# Mutating an antibody against a Selenomonas single-stranded DNA-binding protein

The target, a single-stranded DNA-binding protein from Selenomonas: MSINNCTISGRLTKDVECRMTQSGKSVAAFTLACDRRKRKDAPPDAPTADFINCVAWDKLAQTIGNYCGKGKEIAIEAHLQSRSYEDKHGVKRYVTEAVLERMEFCGKKDDGGAPGGNGYENNDPRFATPVPDEEIPF

The starting antibody Fv: VH: QVQLQQPGAELVKPGASVKLSCKASGYTFTDYPIHWVKQRPGRGLEWIGRIYTQNGSAKYNEKFKSKATLTVDKPSSTAYMQLSSLTSEDSAVYYCARLVGPDFIALGYWGQGTTVTVSS VL: QAVVTQESALTTSPGETVTLTCRSSTGAVADGYFANWVQEKPDHLFTGLIGGTSERVPGVPARFSGSLIGNKAALTITGAQTEDEAIYFCALEYDNLWVFGGGTKLTVL

The two are predicted to dock like this:
């Protein structure tokens, strides 16, 4: 059995819909915006965040839907899961999702200046656009 | 020490609006949504809706979508519910409530309720 | 919208085991619903007992337990005490919507 684990924190880009599947399980799909460290040598148009597609099941899905809306910061422990599909041109595409195993709130103590209900606009959390990483040569 | 403070009573006329307050203390207000619940004698409880206090986004019971409007004021740690076009059916006790914590999906902290009386 | 149904009243005695039930009009509770149980004592004193169907809120006495029985959620009080006389509300949560029942008045003695 291979090592497959990720630990990340970030902010929700949308309010999360918790839905029941056909088999009767609760599921929530969402995207975390994970801020990158600023580098002084970064180009002006460098990405400032990574957008990580996440899936939560059962109680975790219910917890996220009940507690977490757009802009909420959470920390997760997850494993990565890849899946494929064919696009409309017949090309095989791959997506990677973090499947949650644990989560915690990252809340701030003195958050008096929260956003006015606006948040990230990221159109399709299942098909995240690759974001260049100028810090890693490999 | 989580507390949700509500005024005890509001007397209002039919057709008017009322704005009910729920002042939170003892925790970080933006970490937890606020739920609103209606109680009439003999009618049990009715869930009105929930507002995420961090972003002000509300979800409503469809029965109350045209009646209630949920808002928050983060600097004062206060949630509000406005009830519009009041009728005698809106006479009730209204509670704000909060979930216990991330490990539990339970409404464990309740305000003492505001009694709204609609009479001419 | 779903209707959540509870017994209107139940009577028990100190030391007995009593079970309160909670049913949805739109489906079995086991089909992805999560039940909550809330106790109301006089002067609108509400205490959350159970969430997530079976998870006891910290500080709630161990005599309170939540479970599923058939198509219903259940609150069981094992060894009822006189201070358990109260109104007990069930709420069913699914898809982040909450539906409360009408409450069960539990009389002890």

H: and L: mark the antibody's heavy and light chains, each numbered sequentially; unprefixed residues belong to the target. The site centres on a helix bearing Lys59, Gln62, Asn66 and Tyr67, along with the stretches from Cys68 to Lys72 and Asp15 to Met20.

All structures and binding effects here are computed, not measured. Each mutant is built on and compared with the template, the best design so far.

## H:Ser57 to Val, L:Asp31 to Glu

Would this mutant outcompete the starting design?

Prediction: No, it would plausibly lose. H:Ser57 hydrogen-bonds to Asp15, which valine's side chain cannot do, while L:Asp31 only grazes Gly24. Losing that bond may be the cost, but the mutant cannot be placed reliably.

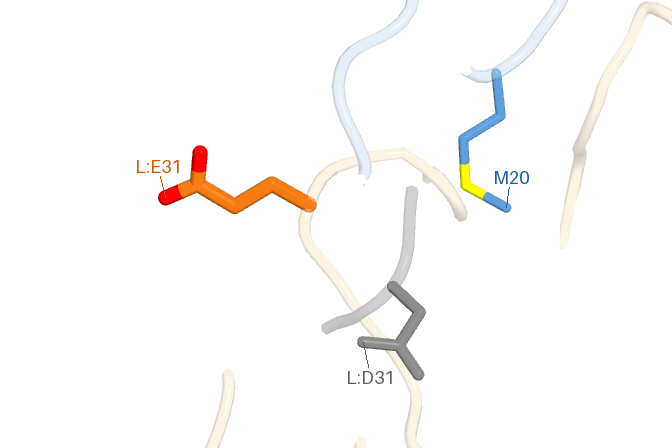
L:Asp31 (gray) to Glu (orange), overlaid on the starting pose, with the target's Met20 in blue. Throughout, dashed lines are the polar contacts of just the one model drawn; the text goes by what most predictions agree on, which may be fewer bonds.

## L:Phe34 to Ile, L:Asp95 to Asn

Would I regret ordering this pair?

Prediction: No, binding should improve. The smaller isoleucine still rests against Gln62, while L:Asn95 gives up a hydrogen bond to Met20's backbone. The antibody shifts, gaining a salt bridge from H:Arg98 to Asp111 and hydrogen bonds to Tyr67 and Gly65, which may explain the improvement. This mutant becomes the template.

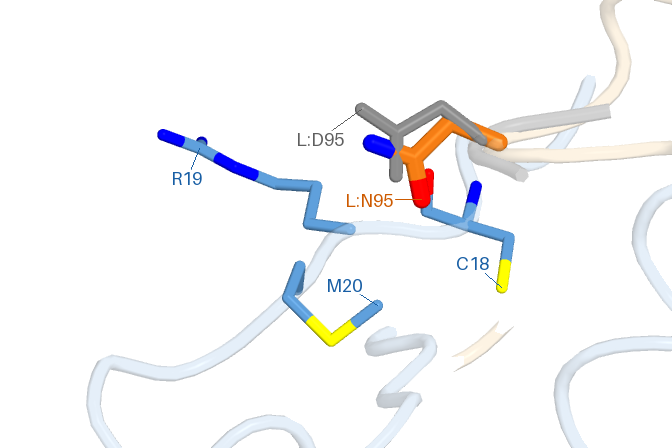
L:Asp95 to Asn beside Cys18, Arg19 and Met20.

## H:Asp103 to Gly, L:Asn95 to Asp

These mutations would impair recognition. True?

Prediction: Not true; recognition stays about steady. Glycine loses the backbone hydrogen bond to Lys59, while the restored L:Asp95 bonds to Cys18's backbone, previously only a marginal contact. The effects may cancel, and the template stays.

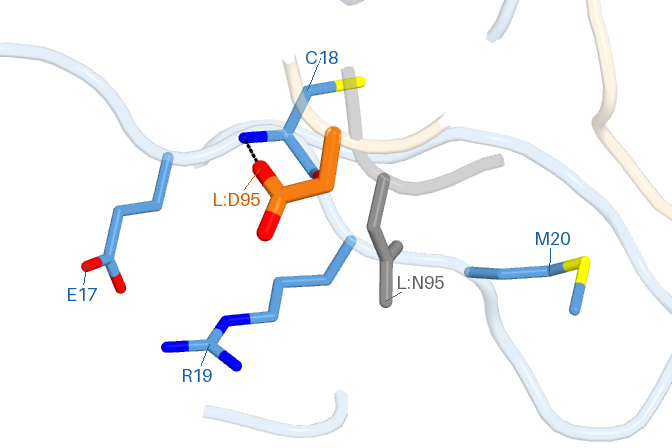
L:Asn95 to Asp beside Glu17 through Met20.

## H:Tyr52 to Asp, H:Ser57 to Tyr

Does this mutant bind better or worse than the template?

Prediction: Far worse. H:Tyr52 lies against Asp15, Cys68 and Gly69 and hydrogen-bonds to the target's backbone. Aspartate loses those interactions and may repel Asp15. H:Tyr57 keeps serine's bond to Asp15 and adds packing, apparently too little to compensate.

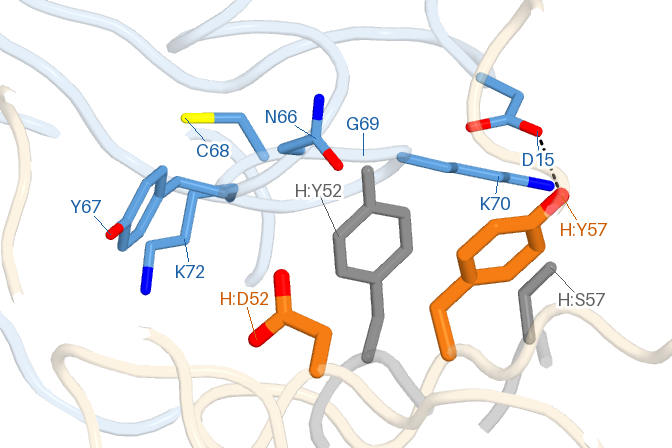
H:Tyr52 to Asp and H:Ser57 to Tyr near Asp15, Cys68, Gly69 and Lys70.

## H:Asp103 to Arg, H:Phe104 to Asn

What would you anticipate from these two mutations?

Prediction: A steep decline in binding. H:Asp103 bonds through its backbone to Lys59, and H:Phe104 brushes Tyr67. Arginine might repel that lysine, or the loop might change shape, but no dependable structure emerges to settle it.

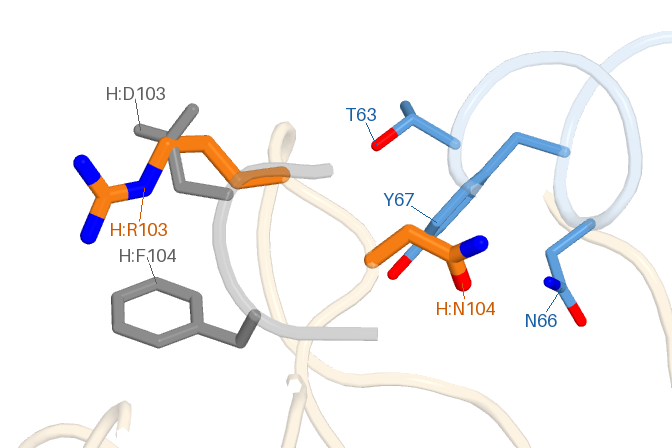
H:Asp103 to Arg and H:Phe104 to Asn, overlaid on the template pose near Thr63, Asn66 and Tyr67.

## H:Pro102 to Ile, L:Gly32 to Asp

How should this mutant rank against the template?

Prediction: Below it. Isoleucine keeps proline's contact with Phe105 but trades Tyr67 for Thr63 and Met103. L:Asp32 retains the backbone bond to Gln62 and reaches Met20, yet sits close to Asp58. Charge repulsion or the loss of proline's rigidity could be responsible.

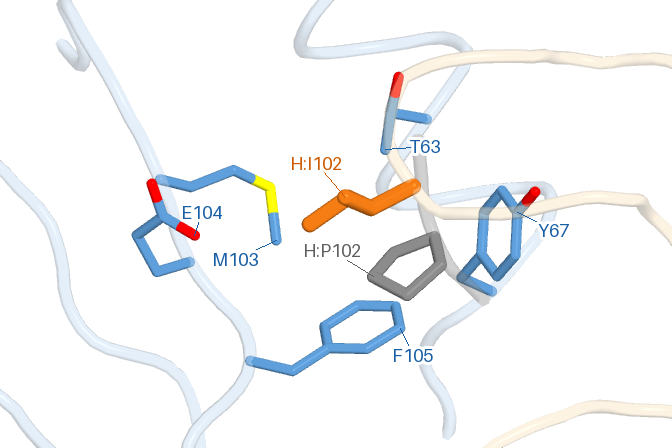
H:Pro102 to Ile among Thr63, Tyr67, Met103 and Phe105.

## H:Ile105 to Phe, L:Trp98 to Tyr

Would this version outcompete the template?

Prediction: No, it would probably lose. H:Ile105 nestles against Gln62, Thr63, Asn66 and Tyr67. Phenylalanine reaches Lys59 but lets go of Asn66 and Tyr67, suggesting a poorer fit along the helix. Either ring at L:98 only skims Asn66.

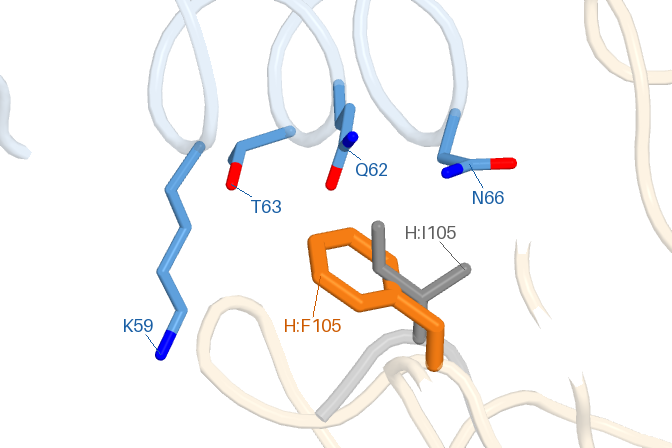
H:Ile105 to Phe near Lys59, Gln62, Thr63 and Asn66, with the template overlaid on the new pose.

## H:Leu99 to Gly, H:Ala106 to Pro

Is this an order I'd regret?

Prediction: Probably; binding gets much worse. Glycine removes the leucine side chain that presses on Asn66 and Tyr67. H:Ala106 hardly meets Tyr67, but proline there could distort the loop. How this mutant would sit is unresolved.

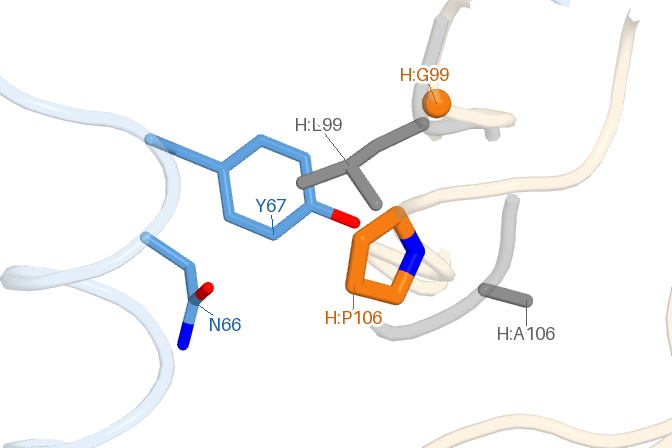
H:Leu99 to Gly and H:Ala106 to Pro, overlaid on the template pose beside Asn66 and Tyr67.

## H:Tyr52 to Val, H:Gln54 to Tyr

This pair would impair recognition. True?

Prediction: True, and severely. Valine is probably too short to cover Asp15, Cys68 and Gly69 as the ring does, and replacing H:Gln54 endangers its bond to Gly71's backbone. Without a trustworthy model of the complex, both remain inferences.

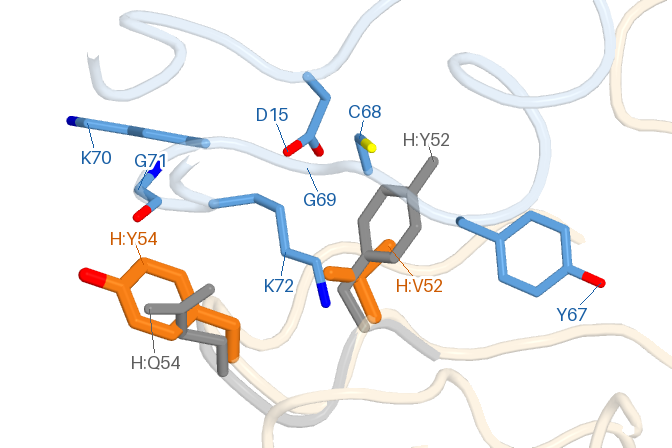
H:Tyr52 to Val and H:Gln54 to Tyr, overlaid on the template pose near Asp15 and Tyr67 through Lys72.

## H:Tyr52 to Phe, H:Gly101 to Ser

If I order this mutant, will it bind better or worse?

Prediction: Neither; it is about the same. Phenylalanine loses tyrosine's hydrogen bonds but preserves its packing and adds Tyr67, hinting that the ring matters more than the hydroxyl. Serine keeps glycine's backbone bond to Tyr67. Neither mutation is carried forward.

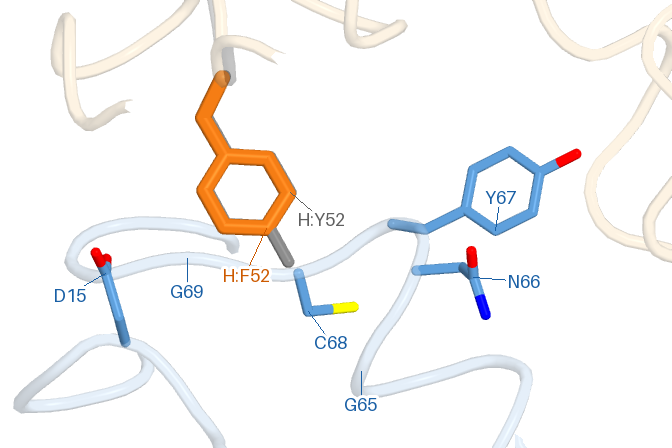
H:Tyr52 to Phe near Asp15 and Gly65 through Gly69, with the template overlaid on the new pose.

## H:Gly101 to Asp, L:Glu93 to Tyr

What would you expect these changes to do to binding?

Prediction: Weaken it sharply. In the template, H:Gly101 hydrogen-bonds to Tyr67 and L:Glu93 to Asn66. Both replacements are bulkier and might crowd the helix, though the mutant's own contacts are uncertain.

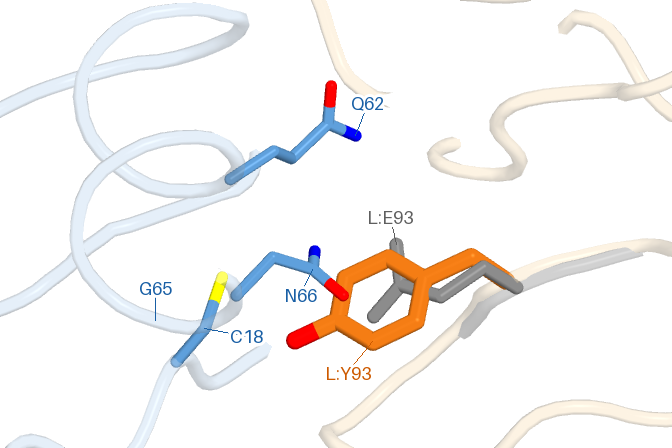
L:Glu93 to Tyr, overlaid on the template pose near Cys18, Gln62, Gly65 and Asn66.

## H:Pro33 to Gly, H:Pro102 to Lys

Where does this mutant rank relative to the template?

Prediction: Far below it. Both prolines lean on Tyr67, and H:Pro102 also meets Phe105. No convincing bound arrangement emerges; flexible replacements may sacrifice both packing and loop shape.

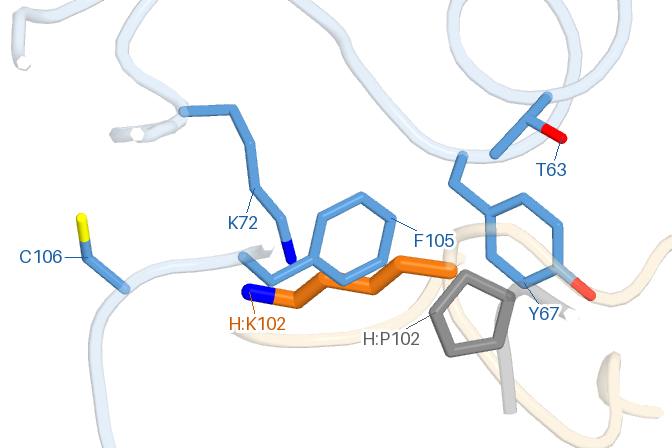
H:Pro102 to Lys, overlaid on the template pose near Thr63, Tyr67 and Phe105.

## H:Tyr52 to Pro, L:Tyr94 to Phe

Would this mutant beat the template to the target?

Prediction: No, it would plausibly lose badly. Proline removes the ring covering Cys68 and Gly69 and constrains the backbone. Phenylalanine looks milder, since it could retain L:Tyr94's contact with Met20, but the complex is too uncertain to assign blame.

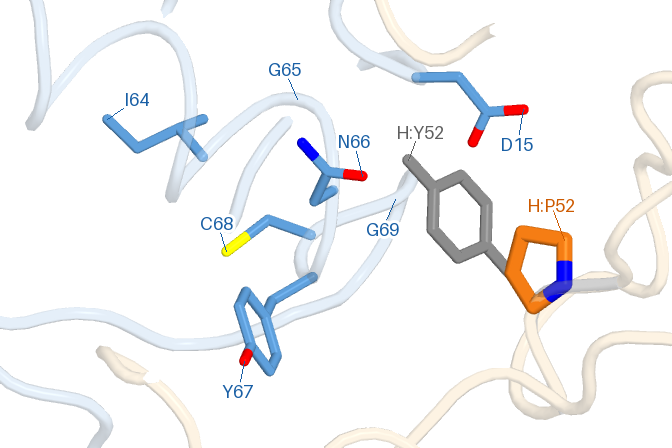
H:Tyr52 to Pro, overlaid on the template pose near Asp15 and Ile64 through Gly69.

## H:Tyr52 to Phe, L:Tyr33 to His

Would I regret choosing this combination?

Prediction: No, binding should improve greatly. H:Phe52 again keeps the ring's packing and adds Tyr67. L:His33 settles against Met20, where tyrosine has no consistent contact, and its neighbours L:Asp31 and L:Gly32 gain backbone bonds to Gln62 and Gly24, respectively.

Since the earlier H:Phe52 pairing comes out level, histidine is the likelier source of the gain, although it is not tested alone. Both mutations enter the template.

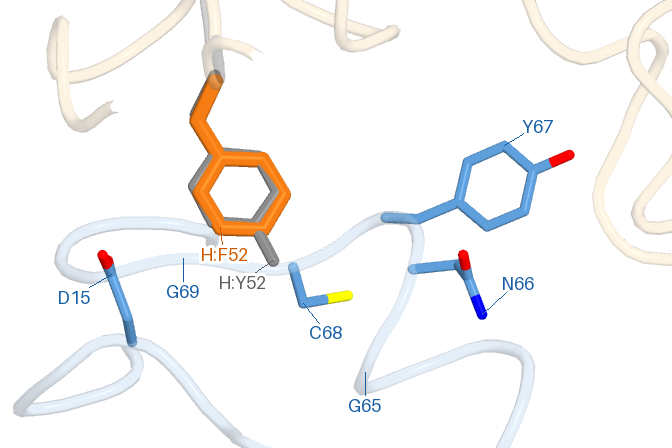
H:Tyr52 to Phe beside Asp15, Tyr67, Cys68 and Gly69, with the earlier binder overlaid on the new pose.

## H:Gln54 to Asp, L:Glu93 to Gln

These substitutions would impair recognition. True?

Prediction: Not true; recognition would improve. H:Asp54 exchanges glutamine's bond to Gly71 and packing against Lys72 for a salt bridge with that lysine. L:Gln93, whose amide can both donate and accept hydrogen bonds, engages Asn66, which glutamate now scarcely reaches. Either could help, and both join the template.

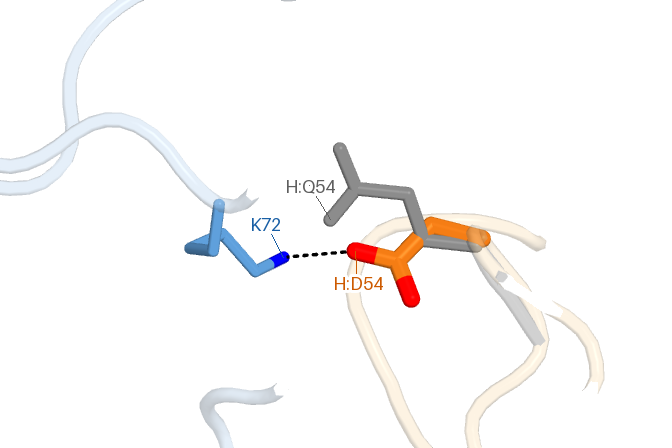
H:Gln54 to Asp beside Lys72, with the earlier binder overlaid on the new pose.

## H:Phe52 to Val, H:Pro102 to Leu

Is binding better or worse with this pair?

Prediction: Worse. Valine reduces the ring's broad contact to a glancing touch on Gly69. Leucine keeps the backbone bond to Thr63 but loses Phe105. Lost packing plausibly outweighs a new salt bridge from H:Asp31 to Lys72, and the template stands.

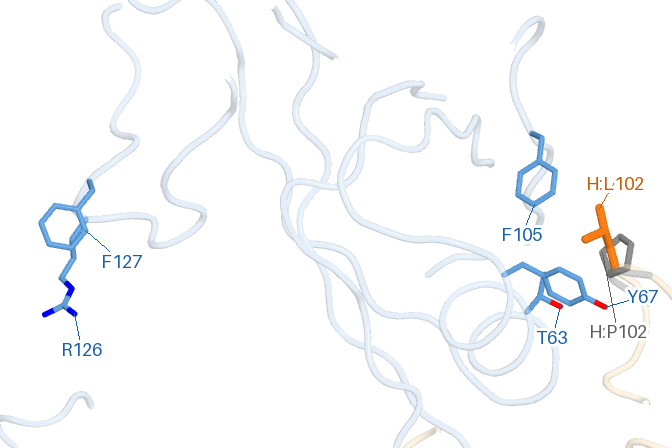
H:Pro102 to Leu near Thr63, Tyr67 and Phe105.

## What this target wants

The best design overall: VH: QVQLQQPGAELVKPGASVKLSCKASGYTFTDYPIHWVKQRPGRGLEWIGRIFTDNGSAKYNEKFKSKATLTVDKPSSTAYMQLSSLTSEDSAVYYCARLVGPDFIALGYWGQGTTVTVSS VL: QAVVTQESALTTSPGETVTLTCRSSTGAVADGHIANWVQEKPDHLFTGLIGGTSERVPGVPARFSGSLIGNKAALTITGAQTEDEAIYFCALQYNNLWVFGGGTKLTVL

It carries H:Tyr52 to Phe, H:Gln54 to Asp, L:Tyr33 to His, L:Phe34 to Ile, L:Glu93 to Gln and L:Asp95 to Asn. Its interface is confidently modelled, and its predicted binding is far better than the starting design's.

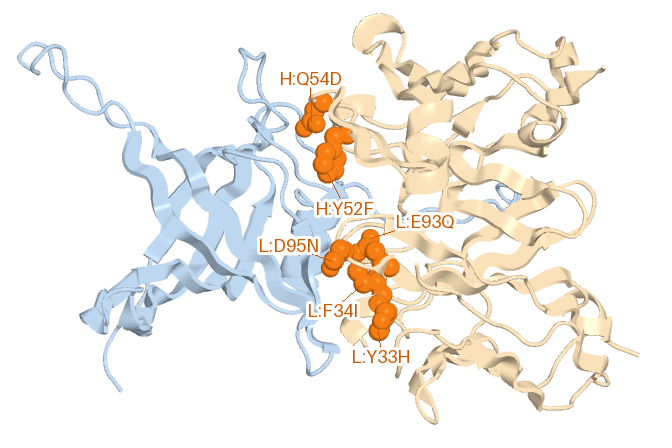
The final complex, with the target pale blue, the antibody pale orange and the mutated side chains as orange spheres.

Because the mutations come in pairs, preferences at single positions are inferences. The predictions favor a nonpolar cluster around Tyr67, built from H:Pro33, H:Leu99, H:Ile105 and an aromatic ring at H:52, with H:Pro102 against Phe105 and a small residue at H:101.

Around that core, they favor matched polar partners: H:Asp54 for Lys72, L:Glu55 for Lys59, L:Gln93 for Asn66, and H:Asn55 and H:Ser57 for Asp15. In the light chain's first binding loop, L:His33 against Met20 and L:Ile34 against Gln62 appear preferable to the larger rings they replace.

The predictions argue against removing the ring at H:52, replacing the interface prolines, adding bulk against the helix, or placing like charges near Asp15, Asp58 or Lys59.